Designing an antibody against a fimbrial protein

A lone phenylalanine is the only aromatic residue in this binding site on a gammaproteobacterial fimbrial protein. It sits in a helix, beside loops rich in glycine, alanine and serine and strands rich in threonine. The binder is an antibody Fv. All structures here are models, and whether a mutation helps, harms or leaves binding alone is computed, not measured.

Target: ALEGTEFARAQLSEAMTLASGLKTKVSDIFSQDGSCPANTAATAGIEKDTDINGKYVAKVTTGGTAAASGGCTIVATMKASDVATPLRGKTLTLTLGNADKGSYTWACTSNADNKYLPKTCQTATTTTP

Starting binder: VH: EVQLVESGGGLIQPGGSLRLSCAASGLTLSDYTMHWVRQAPGKGLEWVSVLGLKGKTNYADSVKGRFTISRNNSKNTLYLQMNSLRAEDTAIYYCARALEKGGLSWGQGTLVTVSS VL: DIQMTQSPSSVSASVGDRVTITCRASQGISNALAWYQQKPGKAPQLLIYAADTLESGVPPRFSGSGSGTDFTLTITSLQPEDFASYYCQQQINDYSATFGGGTKVEIK

A model of the two together, with the target as the first chain:
């Protein structure tokens, strides 16, 4: 149980690393163009989403809808196999924010259970007893 | 409350020009990606144009070169300048705001009829 | 351009029926798909965004599913107020939007 949780956490750490690797490119495009690049085909110096993958991550997809506060997303999608069962097909999402306040932030969310997530991606609410 | 109110539609002869307006209230228009979408009578929705945060524009092929999207930030108003109008441009024209979460929020529309 | 193929073009159903509408994108659009309801003489209204997330105030009988290229809108118990046209719309990037051809839902 605890050993399975640590294994899953290590797999999601790859998702965070791959998604974080795109922050600068997406931030630069948003800052320059006011738009969110979408890499379902290679675009603006960002590889096609399925070409950005890892041992546990199937793809990393950029997208989102631009607004003054940000809105661009970077979504790492876990593989459907060869990963911990509770993570299969789950996503880890980085969302650009605070862009109208001069200091870009990247909030992390996921549909994986909090117990598998890096602390920075966990829901701010404490779990109910 | 957020509102988008289109105006400036009417009856115009082919080859004529018309400027549509979309007045926004309850939001700052320049904070959002804005679209024009039209709907011919009895037909489906057709995307027309987009204006991005930094003024980048794009147009559907059917209107490229004839229509110009713009905004006036001090009036909080989006415009669609329509030149060289054709019968197939007859439609209700909607102003739409792209939502950060996804999808569009729509105004009520304004009717443009291009007829001899 | 990304083409959106929506089917059926119309459906005739009774109150209480389950209605399924499909939308197919010509290339991958991730989950960047929205569904709209449009009643006669009215502007479209957002029902579902991000493929599967209900807009505030939308009854739970509406649901969306899919990702990539194949998407579905389902109404699980059709009500008289659901008589309307429905459209899917992709928004994978900020440079365009493309709509499906629409589905008119008629109540028998």
């Amino acid at each position: 149980a605890l050993e399975g949780t640590e294994f899953a956490r290590a797999q999601l750490s790859e998702a965070m690393t791959l998604a974080s690797g795109l922050k600068t490119k997406v931030s630069d495009i948003f800052s320059q163009d006011g738009s969110c690049p979408a890499n379902t085909a290679a675009t603006a110096g960002i590889e096609k989403d399925t070409d950005i993958n890892g041992k546990y991550v199937a793809k990393v997809t950029t997208g989102g809808t631009a607004a003054a506060s940000g809105g661009c997303t970077i979504v790492a999608t876990m593989k459907a196999s060869d990963v911990a069962t509770p993570l299969r097909g789950k996503t880890l999402t980085l969302t650009l924010g605070n862009a109208d306040k001069g200091s870009y932030t990247w909030a992390c969310t996921s549909n994986a259970d909090n117990k598998y997530l890096p602390k920075t991606c966990q829901t701010a609410t404490t779990t109910t007893p | 409350e957020v509102q988008l109110v289109e105006s400036g539609g009417g009856l115009i002869q082919p080859g004529g020009s018309l400027r549509l307006s979309c007045a926004a209230s309850g939001l700052t228009l320049s904070d959002y990606t804005m679209h024009w979408v039209r709907q011919a009578p009895g037909k489906g929705l057709e995307w027309v144009s987009v204006l991005g945060l930094k003024g980048k524009t794009n147009y559907a092929d059917s209107v490229k070169g004839r229509f110009t999207i713009s905004r006036n930030n001090s009036k909080n108003t989006l415009y669609l300048q329509m030149n060289s109008l054709r019968a197939e441009d007859t439609a209700i024209y909607y102003c739409a705001r792209a939502l950060e979460k996804g999808g569009l929020s729509w105004g009520q529309g304004t009717l443009v009829t291009v007829s001899s | 351009d990304i083409q959106m193929t929506q089917s059926p073009s119309s459906v005739s159903a009774s109150v209480g029926d389950r209605v399924t509408i499909t939308c197919r994108a010509s290339q991958g659009i991730s989950n960047a798909l929205a569904w709209y309801q449009q009643k006669p003489g009215k502007a479209p209204q957002l029902l579902i965004y991000a493929a599967d997330t209900l807009e505030s105030g939308v009854p739970p009988r509406f649901s969306g599913s899919g990702s990539g290229t194949d998407f579905t809108l389902t109404i699980t118990s059709l009500q008289p107020e659901d008589f309307a046209s429905y459209y899917c719309q992709q928004q994978i990037n900020d440079y365009s939007a493309t709509f499906g051809g629409g589905t008119k839902v008629e109540i028998k």

Numbering is sequential along each chain, not by an antibody convention. H: and L: mark the binder's heavy and light chains, and unprefixed residues belong to the target. At the start, H:Leu53 lies against that phenylalanine, Phe30, while all three heavy-chain CDRs reach the loop running from Gly64 to Gly71.

The first candidate combines H:L53T in CDR-H2 with L:D94Y in CDR-L3. Once these are introduced, the antibody is predicted to become a far weaker binder. H:Leu53 originally packs against Phe30, Gly34, Ala66 and Ala67, while L:Asp94 rests on Ser35 and Ala66 and hydrogen-bonds to the Cys36 backbone. The variant has no reliable pose, so its contacts are unknown. Threonine may cover the nonpolar patch poorly, or tyrosine may be too large to sit between the target's loops.

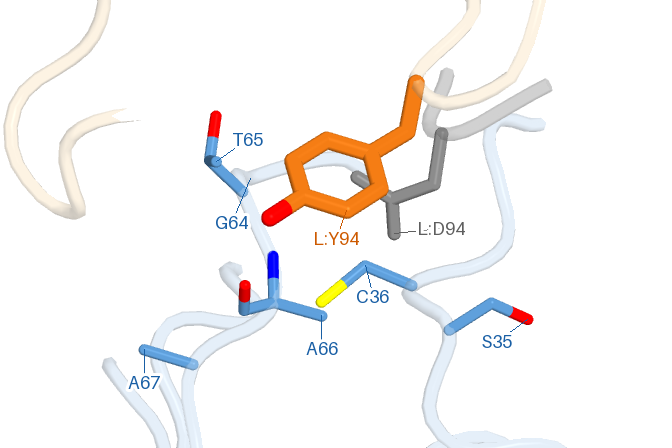
L:D94Y, laid onto the earlier pose near Ser35, Cys36 and Ala66, with the old side chain gray, the new one orange and target residues blue. These views use one predicted model apiece and draw its polar contacts as dashes; a bond that most other predictions lack is treated as absent in the text.

Next comes L:N93M in CDR-L3. If it is engineered into this binder, the target is expected to find it an essentially unchanged partner. Asparagine only grazes Ala38, and methionine grazes Ala38 and Gly64. Elsewhere, L:Gln27 gains a hydrogen bond to Thr40 and H:Glu100 stops packing against Gly71. A greasier side chain seems to earn little with no surface to settle on, and the starting design stays.

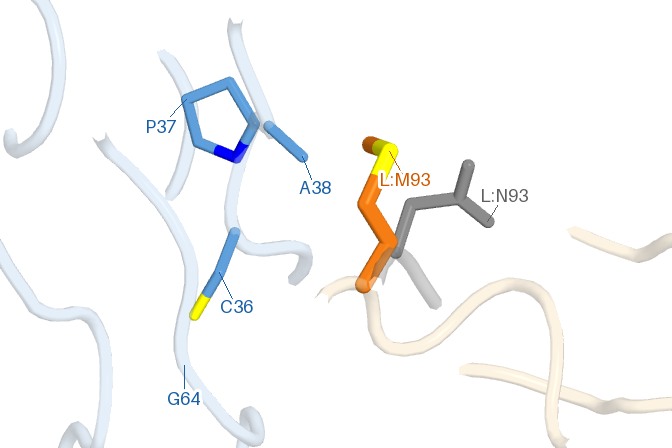
L:N93M beside Cys36, Pro37, Ala38 and Gly64.

For the candidate pairing H:D31I in CDR-H1 with L:D94Y, predicted binding deteriorates sharply. H:Asp31 normally lies against Ala68, their backbones hydrogen-bonded, and L:Asp94 holds the Cys36 backbone. Again no dependable pose emerges. The tyrosine is common to both failures, which makes crowding at L:94 a reasonable suspicion, although it is never tested alone.

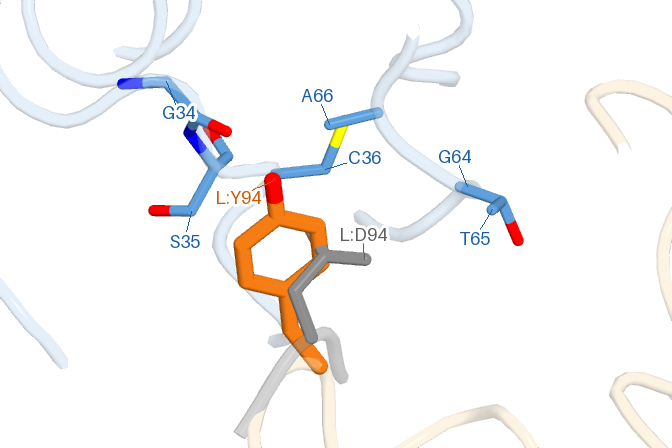
L:D94Y, laid onto the earlier pose among Ser35, Cys36, Gly64 and Ala66.

Bottom line on L:Q27Y in CDR-L1 together with L:D94S: improved predicted binding. Glutamine has no steady contact, whereas L:Tyr27 lies against Thr40, Lys48 and Asp49 and hydrogen-bonds to Asp49. A tyrosine can offer such a patch both a broad ring and a hydroxyl. L:Ser94 gives up the aspartate's contacts and just brushes Cys36 and Gly64, while L:Ile92 gains packing on Thr61. The pair shares the credit, and this becomes the running best.

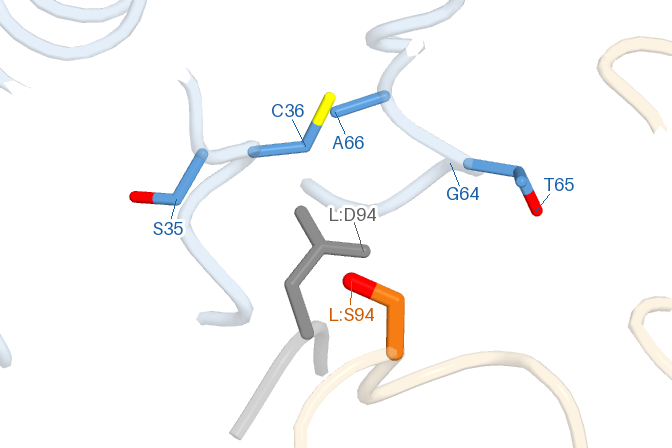
L:D94S near Ser35, Cys36, Gly64 and Ala66.

The variant with H:T33R in CDR-H1 and L:Q91R in CDR-L3, set against the running best, is modelled as a much weaker binder. H:Thr33 had hydrogen-bonded to the Ala66 backbone, and L:Gln91 had lightly touched Gly64. With the arginines, the antibody cannot be placed confidently. Long, charged side chains plausibly lack room so close to the target loop, but either could be responsible.

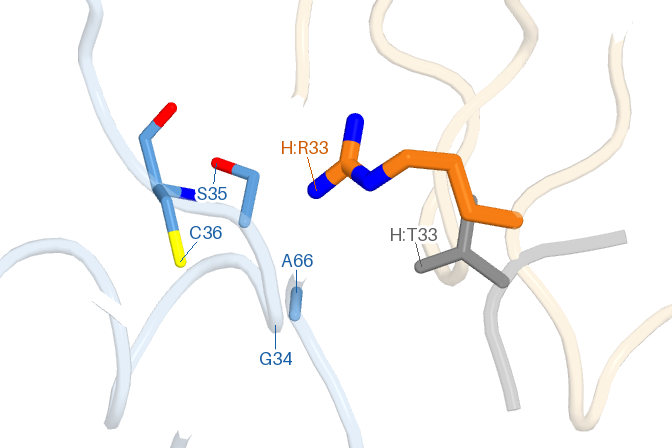
H:T33R near Gly34, Ser35, Cys36 and Ala66.

Once L:Q91E and L:I92L are introduced into CDR-L3, the antibody is predicted to bind about as tightly as before. Glutamate loses the faint touch on Gly64. Leucine keeps isoleucine's packing on Thr61 but not on Thr40, and H:Leu53 slips off Gly34. These small losses appear to cost little, and neither mutation is kept.

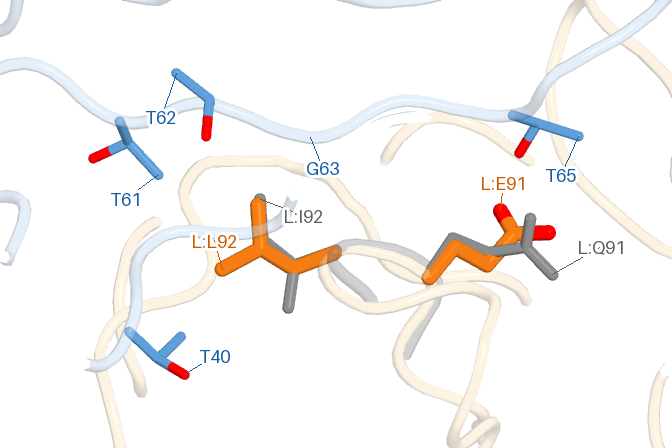
L:Q91E and L:I92L near Thr40, Thr61, Gly63 and Thr65.

If L:Q91T and L:I92L are engineered in, the target is expected to find the antibody a tighter partner. L:Thr91 skims Gly64 and Thr65. L:Leu92 again leaves Thr40 and packs on Thr61, but now its backbone hydrogen-bonds to that of Gly64, and H:Lys56 gains a hydrogen bond to Ser35. This candidate differs from the previous one only at L:91, so threonine is favored over glutamate there. Perhaps a short, neutral side chain lets the two backbones meet. Both mutations join the running best.

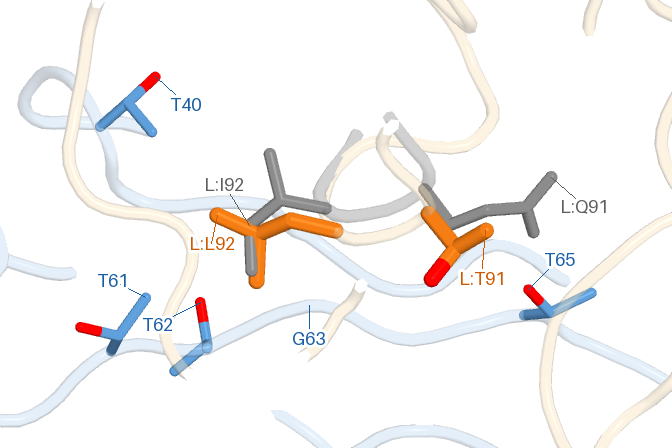
L:Q91T and L:I92L near Thr40, Thr61, Gly63 and Thr65.

For the variant with L:S30T in CDR-L1 and L:L92D, binding probably deteriorates a great deal. Threonine, like serine, only just reaches Val75 and Thr77. Aspartate loses both the Thr61 packing and the Gly64 backbone bond, merely brushing Gly63 and Gly64. Farther away, H:Lys56 loses its salt bridge to Asp33 and its bond to Ser35, and H:Glu100 leaves Ala67. The likelier culprit is the charge replacing leucine against an uncharged strand. The pair is dropped.

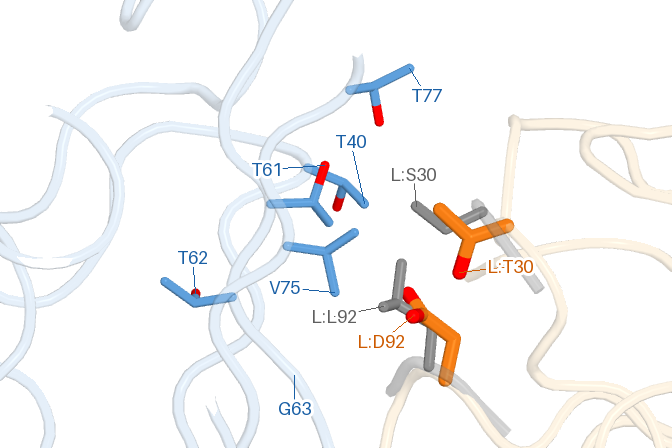
L:S30T and L:L92D near Thr61, Gly63, Val75 and Thr77.

Bottom line on H:K54R in CDR-H2 with L:Y27E: much poorer predicted binding. Arginine reproduces lysine's hydrogen bond to the Ser31 backbone and its packing on Asp33 and Gly34. L:Glu27 hydrogen-bonds to Thr40 but abandons the tyrosine's packing and its bond to Asp49, whose negative charge may repel it. H:Lys56 also releases Ser35. New packing of H:Tyr32 on Ala67 and L:Leu92 on Gly63 does not compensate. The contacts point to L:27, without clearing the arginine.

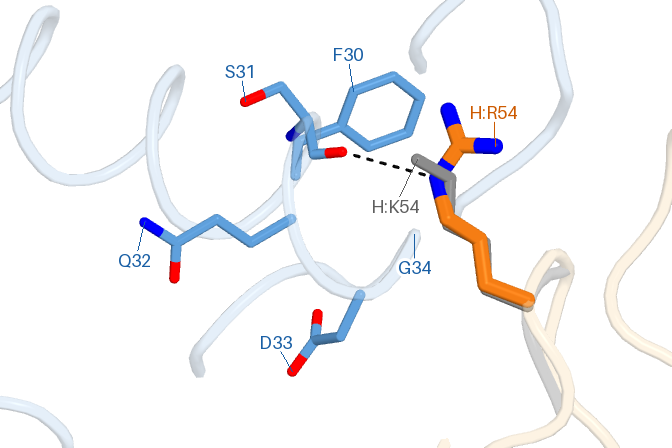
H:K54R beside Ser31, Asp33 and Gly34.

The H:L53W variant, set against the running best, is computed to be a roughly equivalent binder. Tryptophan keeps leucine's contacts with Phe30, Gly34, Ala66 and Ala67, extends to Ala68, and hydrogen-bonds to the backbones of Gly34 and Ala67. Meanwhile, the bonds from H:Lys56 to Ser35 and from H:Glu100 to the Gly71 backbone disappear. Local gains seem to be offset elsewhere, so always inspect the whole interface. Leucine stays.

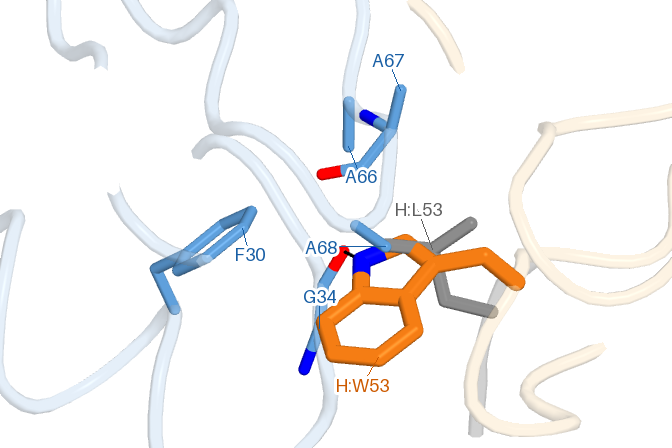
H:L53W among Phe30, Gly34, Ala66, Ala67 and Ala68.

Once H:Y32Q in CDR-H1 and H:K54I are introduced, the antibody is predicted to become a far weaker binder. Glutamine loses the tyrosine's slight contact with Ala66 and Ala67. Isoleucine still touches Asp33, but loses Gly34 and has no side-chain donor for the Ser31 backbone. H:Lys56 lets go of its bonds to Asp33 and Ser35 too. This acidic helix end probably prefers a basic neighbor, though the lost tyrosine may also matter.

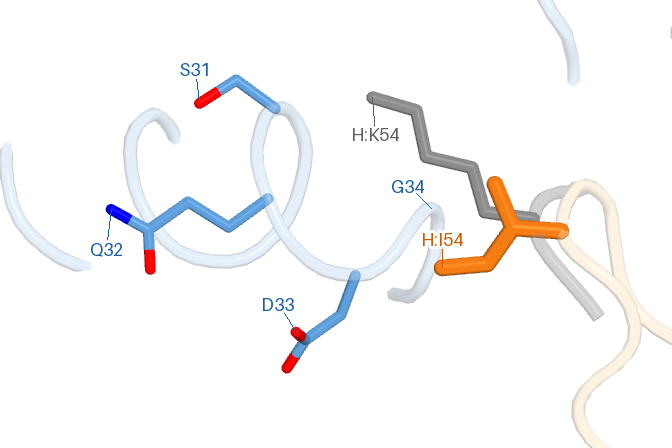
H:K54I beside Ser31, Gln32, Asp33 and Gly34.

If H:D31V and the CDR-H3 mutation H:A98P are engineered in, the target is expected to find a much looser partner. Valine still packs on Ala68, but the backbone hydrogen bond is gone. Proline packs on Thr65, which alanine hardly reached. CDR-H2 loosens as well, with H:Leu53 losing Ala66, H:Lys54 losing Gly34 and H:Lys56 losing Ser35. Either a branched residue at H:31 or a rigid proline could shift the heavy-chain loops.

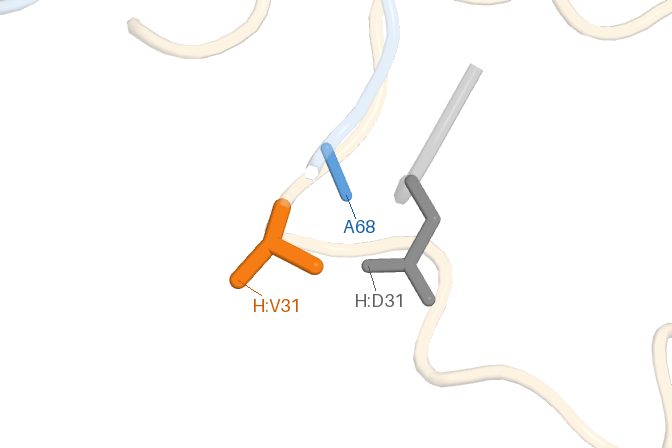
H:D31V beside Ala68.

For the L:Y27N variant, predicted binding deteriorates. Asparagine retains packing on Thr40 but loses Lys48 and Asp49, hydrogen bond included. With no other mutation present, this shows that the tyrosine itself contributes in the model, probably by spanning a patch that the shorter residue cannot. Tyrosine stays.

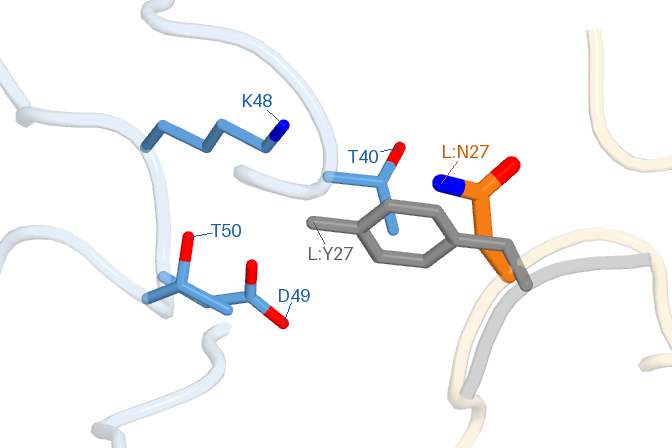
L:Y27N near Thr40, Lys48, Asp49 and Thr50.

Bottom line on L:S30I: improved predicted binding. Serine only skirts Val75 and Thr77, while isoleucine packs against Thr61 and Val75. Their methyl groups offer a small nonpolar surface, which isoleucine appears long enough to cover where serine and the earlier threonine fall short. The mutation is kept.

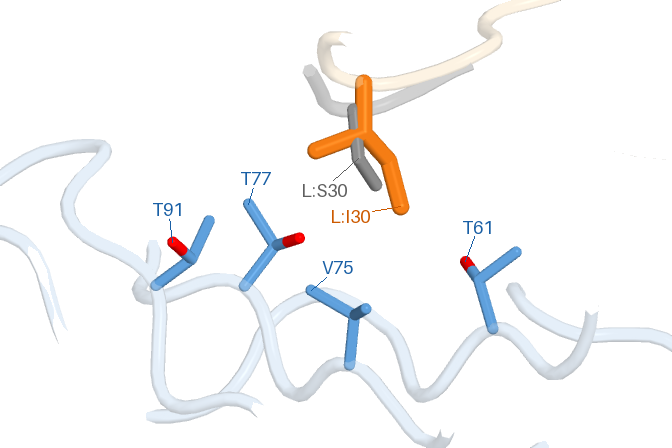
L:S30I near Thr61, Val75, Thr77 and Thr91.

The best design overall carries L:Q27Y, L:S30I, L:Q91T, L:I92L and L:D94S, with the heavy chain unchanged. It is predicted to bind far better than the starting antibody, through a confidently modelled interface.

Final binder: VH: EVQLVESGGGLIQPGGSLRLSCAASGLTLSDYTMHWVRQAPGKGLEWVSVLGLKGKTNYADSVKGRFTISRNNSKNTLYLQMNSLRAEDTAIYYCARALEKGGLSWGQGTLVTVSS VL: DIQMTQSPSSVSASVGDRVTITCRASYGIINALAWYQQKPGKAPQLLIYAADTLESGVPPRFSGSGSGTDFTLTITSLQPEDFASYYCQQTLNSYSATFGGGTKVEIK

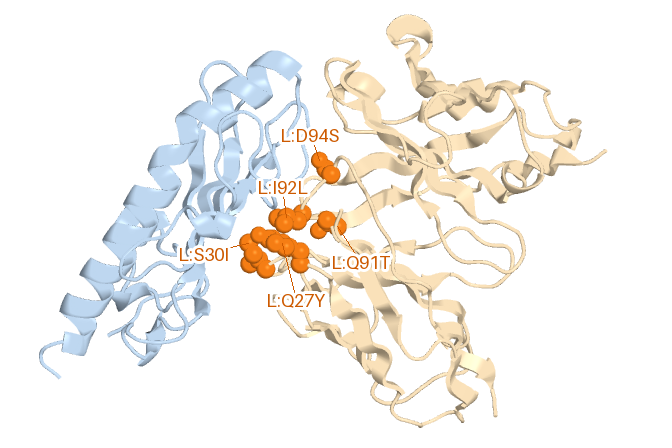
The whole final complex, with the target pale blue, the binder pale orange and side chains that differ from the start as orange spheres.

The predictions favor a heavy chain that covers Phe30 with leucine at H:53, where tryptophan does no better, and meets Ser31, Asp33 and Ser35 with lysines at H:54 and H:56. They also favor keeping H:Asp31, H:Thr33 and H:Glu100, which hydrogen-bond along the stretch from Ala66 to Gly71, largely to its backbone.

On the light chain, the clearest predicted preferences are tyrosine at L:27, spanning Thr40, Lys48 and Asp49, and isoleucine at L:30, covering Thr61 and Val75. A nonpolar L:92 suits Thr61, and small, neutral residues at L:91 and L:94 suit the region around Gly64, whose backbone L:Leu92 and L:Ser94 both hydrogen-bond in the final model. Avoid shortening L:27. On the weaker evidence of paired mutations, also avoid acids at L:27 and L:92, tyrosine at L:94, arginine at H:33 or L:91, branched nonpolar residues at H:31 or H:54, and proline at H:98.